User: The target is a pyruvate/ketoisovalerate oxidoreductase catalytic domain-containing protein from the PVC group.

Target sequence: MSNVTNVKFAGLGGQGILTCTDILGRVVFDLGNDVKKAEVHGMSQRGGAITSDLRYGEKVLSPMIPVGAADYLVVLGDDQIDVNKHHMKAGGILVKPSDFDADKLSNKRTLNVALLGALSKHMDFTVEQWMDAIRAQFPERLVDVNEQAFLLGRGEGAD

Starting nanobody (VHH), numbered sequentially like the target: EVQLVESGGGLVQPGGSLRLSCAASGFTFSDYGLSWVRQAPGKGLEWIGRIYGSGLTYYNPSLQSLVTISRDNSKNTLYLQMNSLRAEDTATYYCARGGGYRGLDAEYWGQGTTVTVSS

In silico complex, binder last:
Amino acid sequence: MSNVTNVKFAGLGGQGILTCTDILGRVVFDLGNDVKKAEVHGMSQRGGAITSDLRYGEKVLSPMIPVGAADYLVVLGDDQIDVNKHHMKAGGILVKPSDFDADKLSNKRTLNVALLGALSKHMDFTVEQWMDAIRAQFPERLVDVNEQAFLLGRGEGAD
Amino acid sequence: EVQLVESGGGLVQPGGSLRLSCAASGFTFSDYGLSWVRQAPGKGLEWIGRIYGSGLTYYNPSLQSLVTISRDNSKNTLYLQMNSLRAEDTATYYCARGGGYRGLDAEYWGQGTTVTVSS
């Protein structure tokens, strides 16, 4: 069985999709995985559809996820599900903003990190490993709001 | 200049309760998460928990039932409530700003306040 995990992030330009693949990429790379990433832009460059692929495992031979091979599909808006669901393998896991109460985000620009929080429930990485990657990604003044977003998306500490 | 000053330590009997305070200055308190960390004599640092500017808290699972972290943003003060204290809770207690969510690599530390649990 392949030991390569395929994660596809999908949304629109300006939603911080590359930040998501950078954070997850750091988590899995620090744990010793081979990692490859690919970004695909839609037909329009202004606010157009964008996907970012992250593949990790013992050995990753190419950066692009084959159609229908995504183990995880993370959409940055519920309106992106239908146009992207064909990327997900049978039995794959869909992560979307409606999986958590996104209205509770203190900063709506942290939706991307909140979606990583929701994704993290399906992965075997510790909260500490995710938080180390988040801290490495952001200047100190932005760490607090992104850690809160991650925890909100994960459903921990919300109570 | 960032300053963190702990207080409220002292001698307490086993089974007792104690509330520690951390007075903060030199930064916009409500913008930052803060951590409590302790160090028992001869031991390494142990993370207790973290509170975010919003009041959201996250605790070391092994201590979660024994402690409560709170903050008063109007007084720039962080609190640690400890209950049912045992000899193993004897330590110097620090508040810290910065670092990751555990705060063990924090840039700013207070001087600490010592809690001794002894009959």

Model: All structures and binding effects here are computed rather than measured, so they may be mistaken.

User: The first mutant is G99D in the binder's CDR3. The starting design has no reliable pose, so G99 has no assignable contacts. How does the mutant fare against the start?

Model: It is predicted to fare worse, and the start remains the incumbent. The mutant has no reliable pose either, so contacts cannot explain the loss.

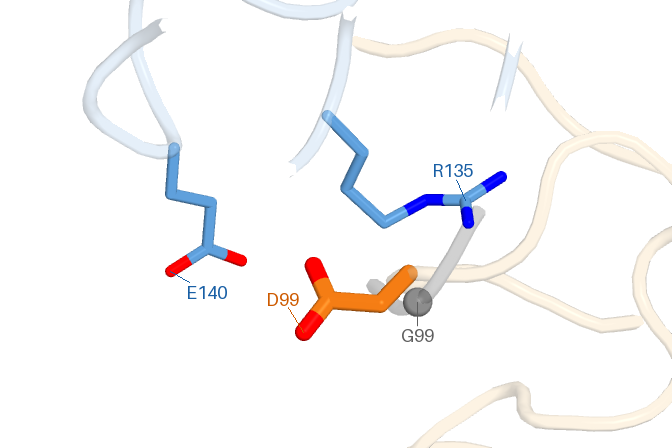
G99D with target R135 and E140, showing the old side chain in gray, the new in orange and target residues in blue. Only one of the repeated predictions is pictured each time, with dashes for its possible hydrogen bonds; some don't hold up in repeat predictions, and the text doesn't count them.

User: Y52N shortens a CDR2 residue whose contacts are likewise unknown. Is it worth synthesizing for tighter binding?

Model: No, it is expected to bind worse, and the incumbent stays. An aromatic ring gives way to a small amide, but with the complex still uncertain, no particular contact can be blamed.

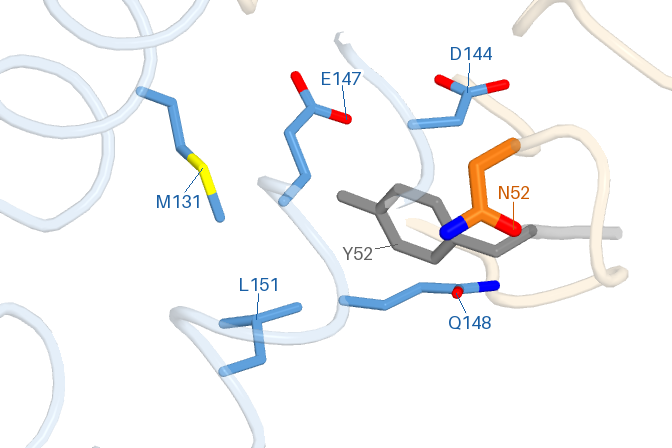
Y52N with target M131, D144, E147, Q148 and L151.

User: G100K replaces another CDR3 glycine with no defined partners. Is it a gain or a loss?

Model: It is a large predicted gain, and this mutant becomes the incumbent. The binder now takes a definite pose, although its K100 only grazes target D132 and R135. Such light contact hardly explains the gain. Perhaps the positive charge suits D132, or replacing glycine restricts the loop to useful shapes.

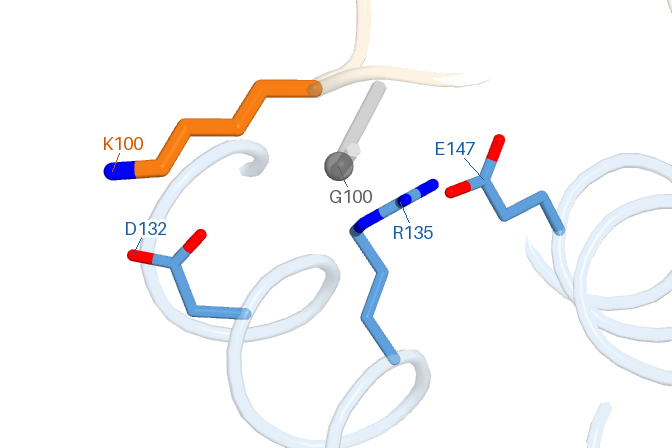
G100K with target D132, R135 and E147.

User: K100Q swaps that lysine, with its light touch on target D132 and R135, for a neutral amide. Tell me if it compromises binding.

Model: Yes, predicted binding suffers, so K100 stays. Binder Q100 actually makes closer contact, hydrogen bonding to D132 and resting against R135. This suggests that positive charge is worth more here than those added contacts.

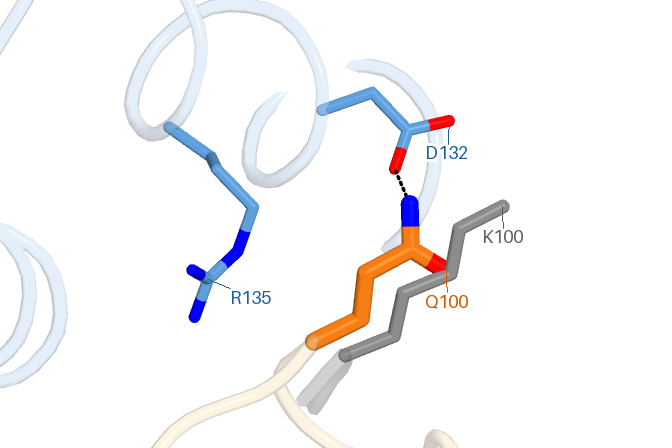
K100Q with target D132 and R135.

User: In the incumbent, Y32 of CDR1 lies against target R141. Does Y32Q hold on as well?

Model: No, it is modelled to hold on less well and is dropped. Binder Q32 merely brushes target D144, and a new contact between binder Y58 and target E156 does not compensate. A broad ring probably supports the arginine better than a flexible amide can.

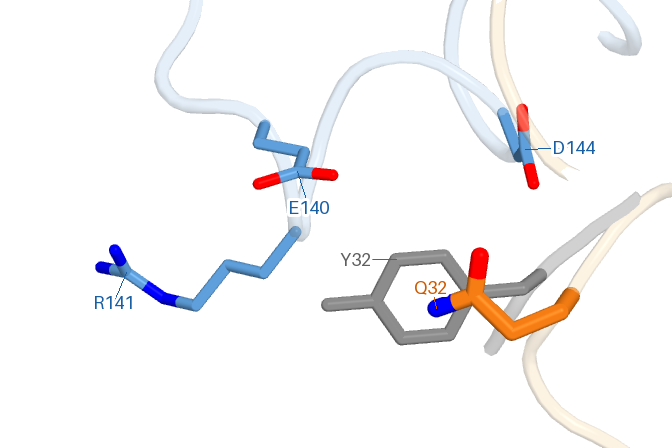
Y32Q with target E140, R141 and D144.

User: Binder D31 in CDR1 skims target D144, and T57 in CDR2 skims target D159. How does D31R/T57K compare with the incumbent?

Model: It fares worse in the prediction, and neither change is kept. Binder R31 still only skims D144, while K57 makes a backbone-to-backbone hydrogen bond with target G157. Neither new positive charge forms a salt bridge with the nearby aspartates, but the contacts do not reveal which change causes the loss.

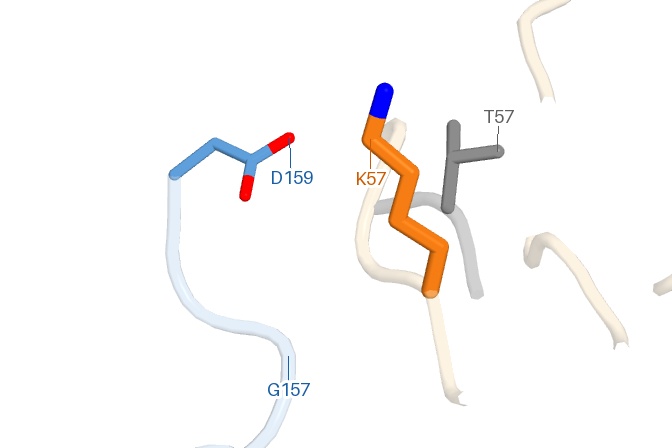
T57K with target G157 and D159.

User: The backbone of G33 in CDR1 hydrogen bonds to target D144, and L56 in CDR2 just reaches target Q148. Is G33D/L56Y worth making?

Model: No, it is expected to bind far worse and loses its defined pose, so the incumbent stands. An aspartate beside target D144 could bring both repulsion and crowding. The bulkier Y56 could also interfere, and this mutant cannot separate the two.

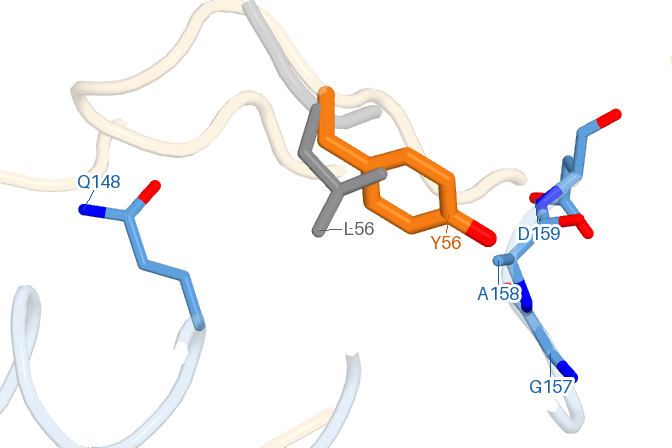
L56Y, overlaid on the earlier design's pose, with target Q148, G157, A158 and D159.

User: Binder Y52 nestles against target D144, E147, Q148 and L151 and hydrogen bonds to E147. Y108 in CDR3 has no lasting target contact. Is Y52N/Y108R a gain or a loss?

Model: It is a large computed loss, and both changes are discarded. The binder can no longer be placed reliably. Asparagine probably cannot span the helical surface that tyrosine covers, though Y108R may also contribute.

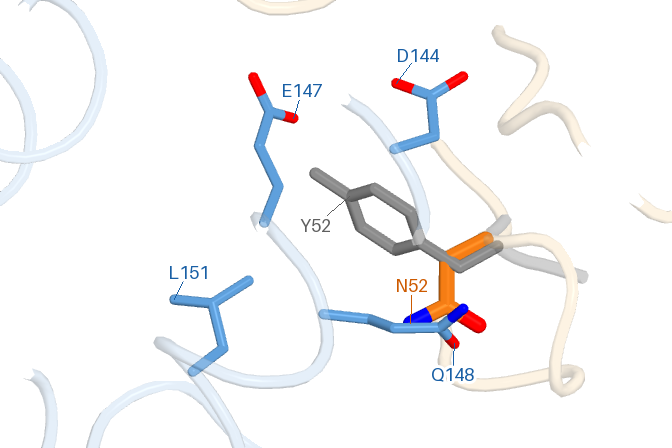
Y52N, overlaid on the earlier design's pose, with target D144, E147, Q148 and L151.

User: Y59 in CDR2 makes no consistent target contact, while Y101 in CDR3 sits on target V127, M131 and L151. Tell me if Y59V/Y101F compromises binding.

Model: It doesn't; predicted binding strengthens, and both changes join G100K in the incumbent. Binder F101 covers the same three residues, and V59 still has no steady partner. Elsewhere, binder L56 settles against target G157 and A158, and binder T57 gains a backbone-to-backbone hydrogen bond with A158. Removing a hydroxyl plausibly suits the nonpolar patch, while V59 may adjust CDR2, but neither change can take the credit alone.

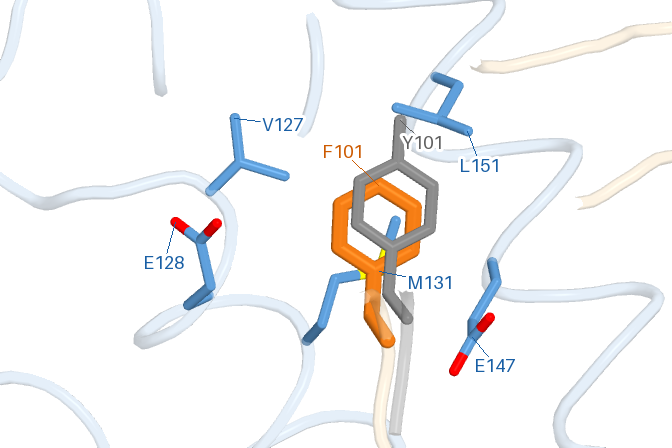
Y101F with target V127, E128, M131, E147 and L151.

User: Binder D31 still has only glancing contact with target D144. Does D31H hold on as well as the incumbent?

Model: Yes, about as well by prediction, so the incumbent is unchanged. H31 touches D144 just as lightly, and binder F101 loses its packing against target L151. Removing the negative charge at this peripheral position seems to offer little.

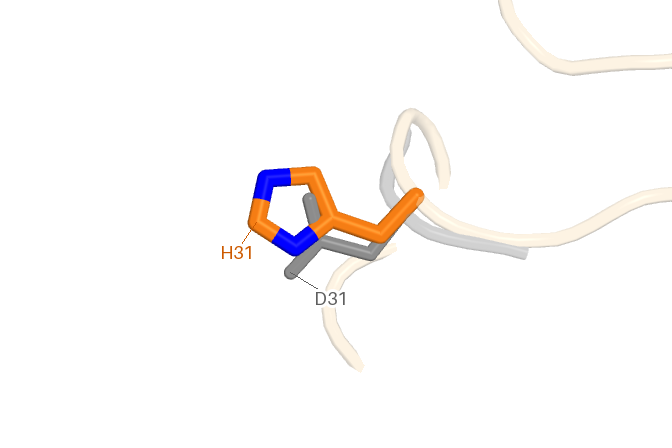
D31H, with no target residue near enough to draw.

User: Binder G33 has its backbone hydrogen bond to target D144, and G53 in CDR2 grazes target Q148. How does G33K/G53T fare?

Model: It is predicted to fare far worse, so both glycines stay. Binder K33 presses against D144 and forms a salt bridge with it, T53 has no stable contact, and binder Y58 picks up target V127. However, binder R50 loses its salt bridge to target E147, and binder Y52 and L56 lose their packing on target D144 and A158, respectively. One or both new side chains probably displace their neighbours, costing more than the new salt bridge provides.

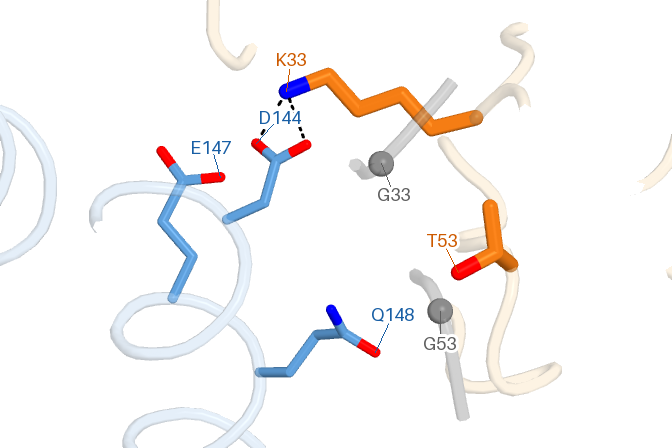
G33K/G53T with target D144, E147 and Q148.

User: Y58 in CDR2 leans on target L151. Is Y58V worth synthesizing for tighter binding?

Model: Yes, it is expected to bind better, and it becomes the incumbent. V58 only brushes L151, and binder L56 loses packing against target Q148 and A158, but the backbone of binder G53 gains a hydrogen bond to Q148. The smaller side chain may let CDR2 sit more favorably against the helix.

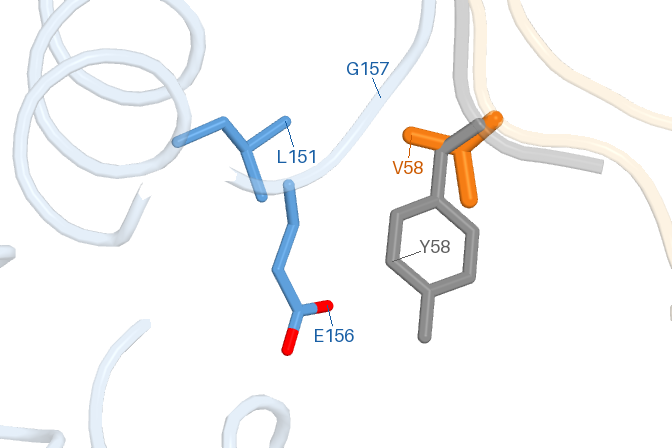
Y58V with target L151, E156 and G157.

User: Binder Y52 still covers target D144, E147, Q148 and L151, with its hydrogen bond to E147. Binder L56 now rests on target L151 and G157. Is Y52T/L56Y a gain or a loss?

Model: The prediction is a heavy loss, with no dependable pose, and the mutant is set aside. Losing the Y52 ring and its far-reaching hydroxyl is a plausible cause. Yet L56Y also appears in G33D/L56Y, which loses its pose too, so the blame is unresolved.

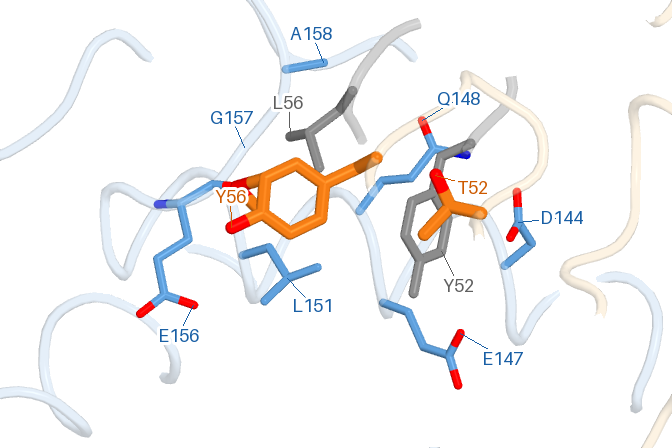
Y52T/L56Y with target D144, E147, Q148, L151, E156, G157 and A158.

User: L56F alone puts a ring in place of the leucine that meets target L151 and G157. Tell me if it compromises binding.

Model: Yes, modelled binding weakens, and L56 stays. F56 touches more of the target, spreading over Q148, L151, E156, G157, A158 and D159. The wider contact may fail to pay because it sets a nonpolar ring against an acidic, probably mobile tail that prefers water.

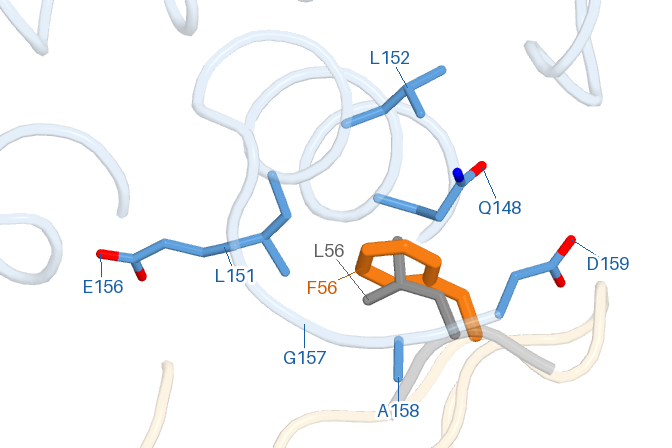
L56F with target Q148, L151, L152, E156, G157, A158 and D159.

User: Y52Q alone replaces the tyrosine that hydrogen bonds to target E147 and lies across D144, E147, Q148 and L151. Does it hold on as well as before?

Model: No, its predicted hold is far weaker, and Y52 is retained. No clear pose survives, and here the loss traces to position 52 alone. Glutamine can hydrogen bond but lacks a flat aromatic face. That face probably anchors the interface, which also fits the losses in mutants carrying asparagine or threonine here.

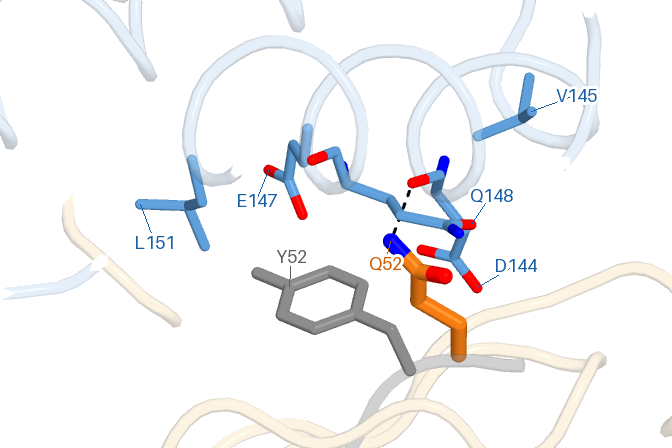
Y52Q with target D144, V145, E147, Q148 and L151.

User: L56Q puts a polar side chain where leucine contacts target L151 and G157. How does it fare against the incumbent?

Model: It is computed to fare worse and is not kept. Q56 only skims target Q148, L151 and L152. Binder T57 loses its backbone hydrogen bond to target A158, and binder F101 its packing on L151, although binder E107 gains a salt bridge to target R135. Since phenylalanine also falls short, the position seems to suit a moderately sized aliphatic side chain.

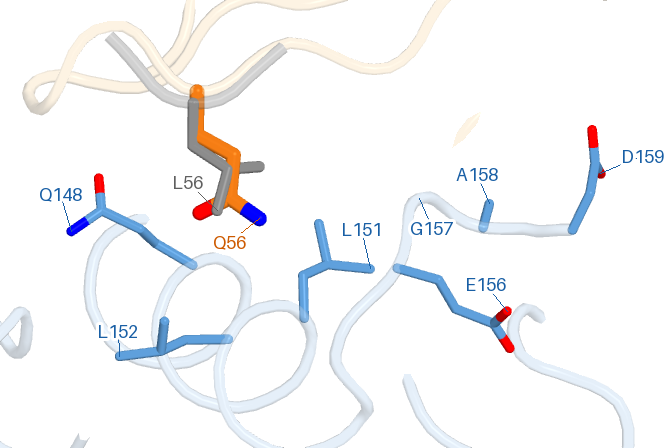
L56Q with target Q148, L151, L152, E156, G157, A158 and D159.

User: Which design is best overall?

Model: It is Y58V/Y59V/G100K/Y101F, which is predicted to bind far better than the start and has a confidently modelled interface.

Final sequence: EVQLVESGGGLVQPGGSLRLSCAASGFTFSDYGLSWVRQAPGKGLEWIGRIYGSGLTVVNPSLQSLVTISRDNSKNTLYLQMNSLRAEDTATYYCARGGKFRGLDAEYWGQGTTVTVSS

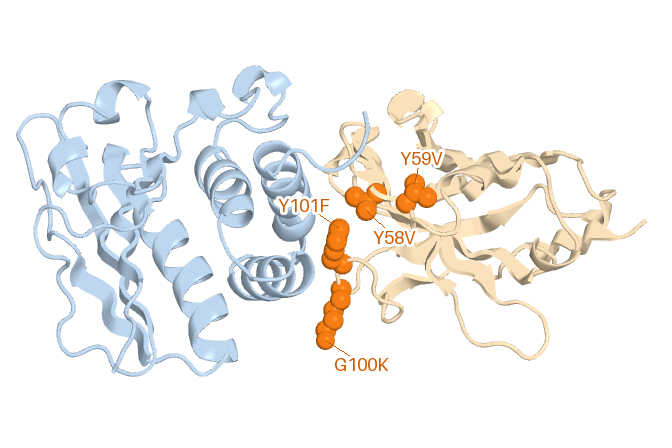
The whole final complex, with the target pale blue, the binder pale orange and side chains that differ from the start as orange spheres.

User: What does this target want from a binder?

Model: The predictions favor two aromatic anchors on the target's helices. Binder Y52 covers target D144, E147, Q148 and L151 and hydrogen bonds to E147, while binder F101 covers target V127, E128, M131 and L151.

Around them, they favor positive charges facing acidic residues. Binder R50, R97 and R102 form salt bridges with target E147, E140 and E128, respectively, though no mutant tests them. Lysine at binder position 100, near target D132, outperforms both glycine and glutamine.

They also favor a close-fitting backbone. Binder G33 hydrogen bonds to target D144, binder G53 and S54 to target Q148, and binder T57 to target A158. Leucine is preferred at binder position 56, valine over tyrosine at 58, and tyrosine at 32 against target R141.

The predictions argue against small polar replacements for Y52, a ring or an amide at 56, and, on the evidence of paired changes only, added bulk at G33 and G53. Extra contacts alone are a poor guide, since several mutants gain a hydrogen bond, a salt bridge or broader packing and still lose predicted affinity.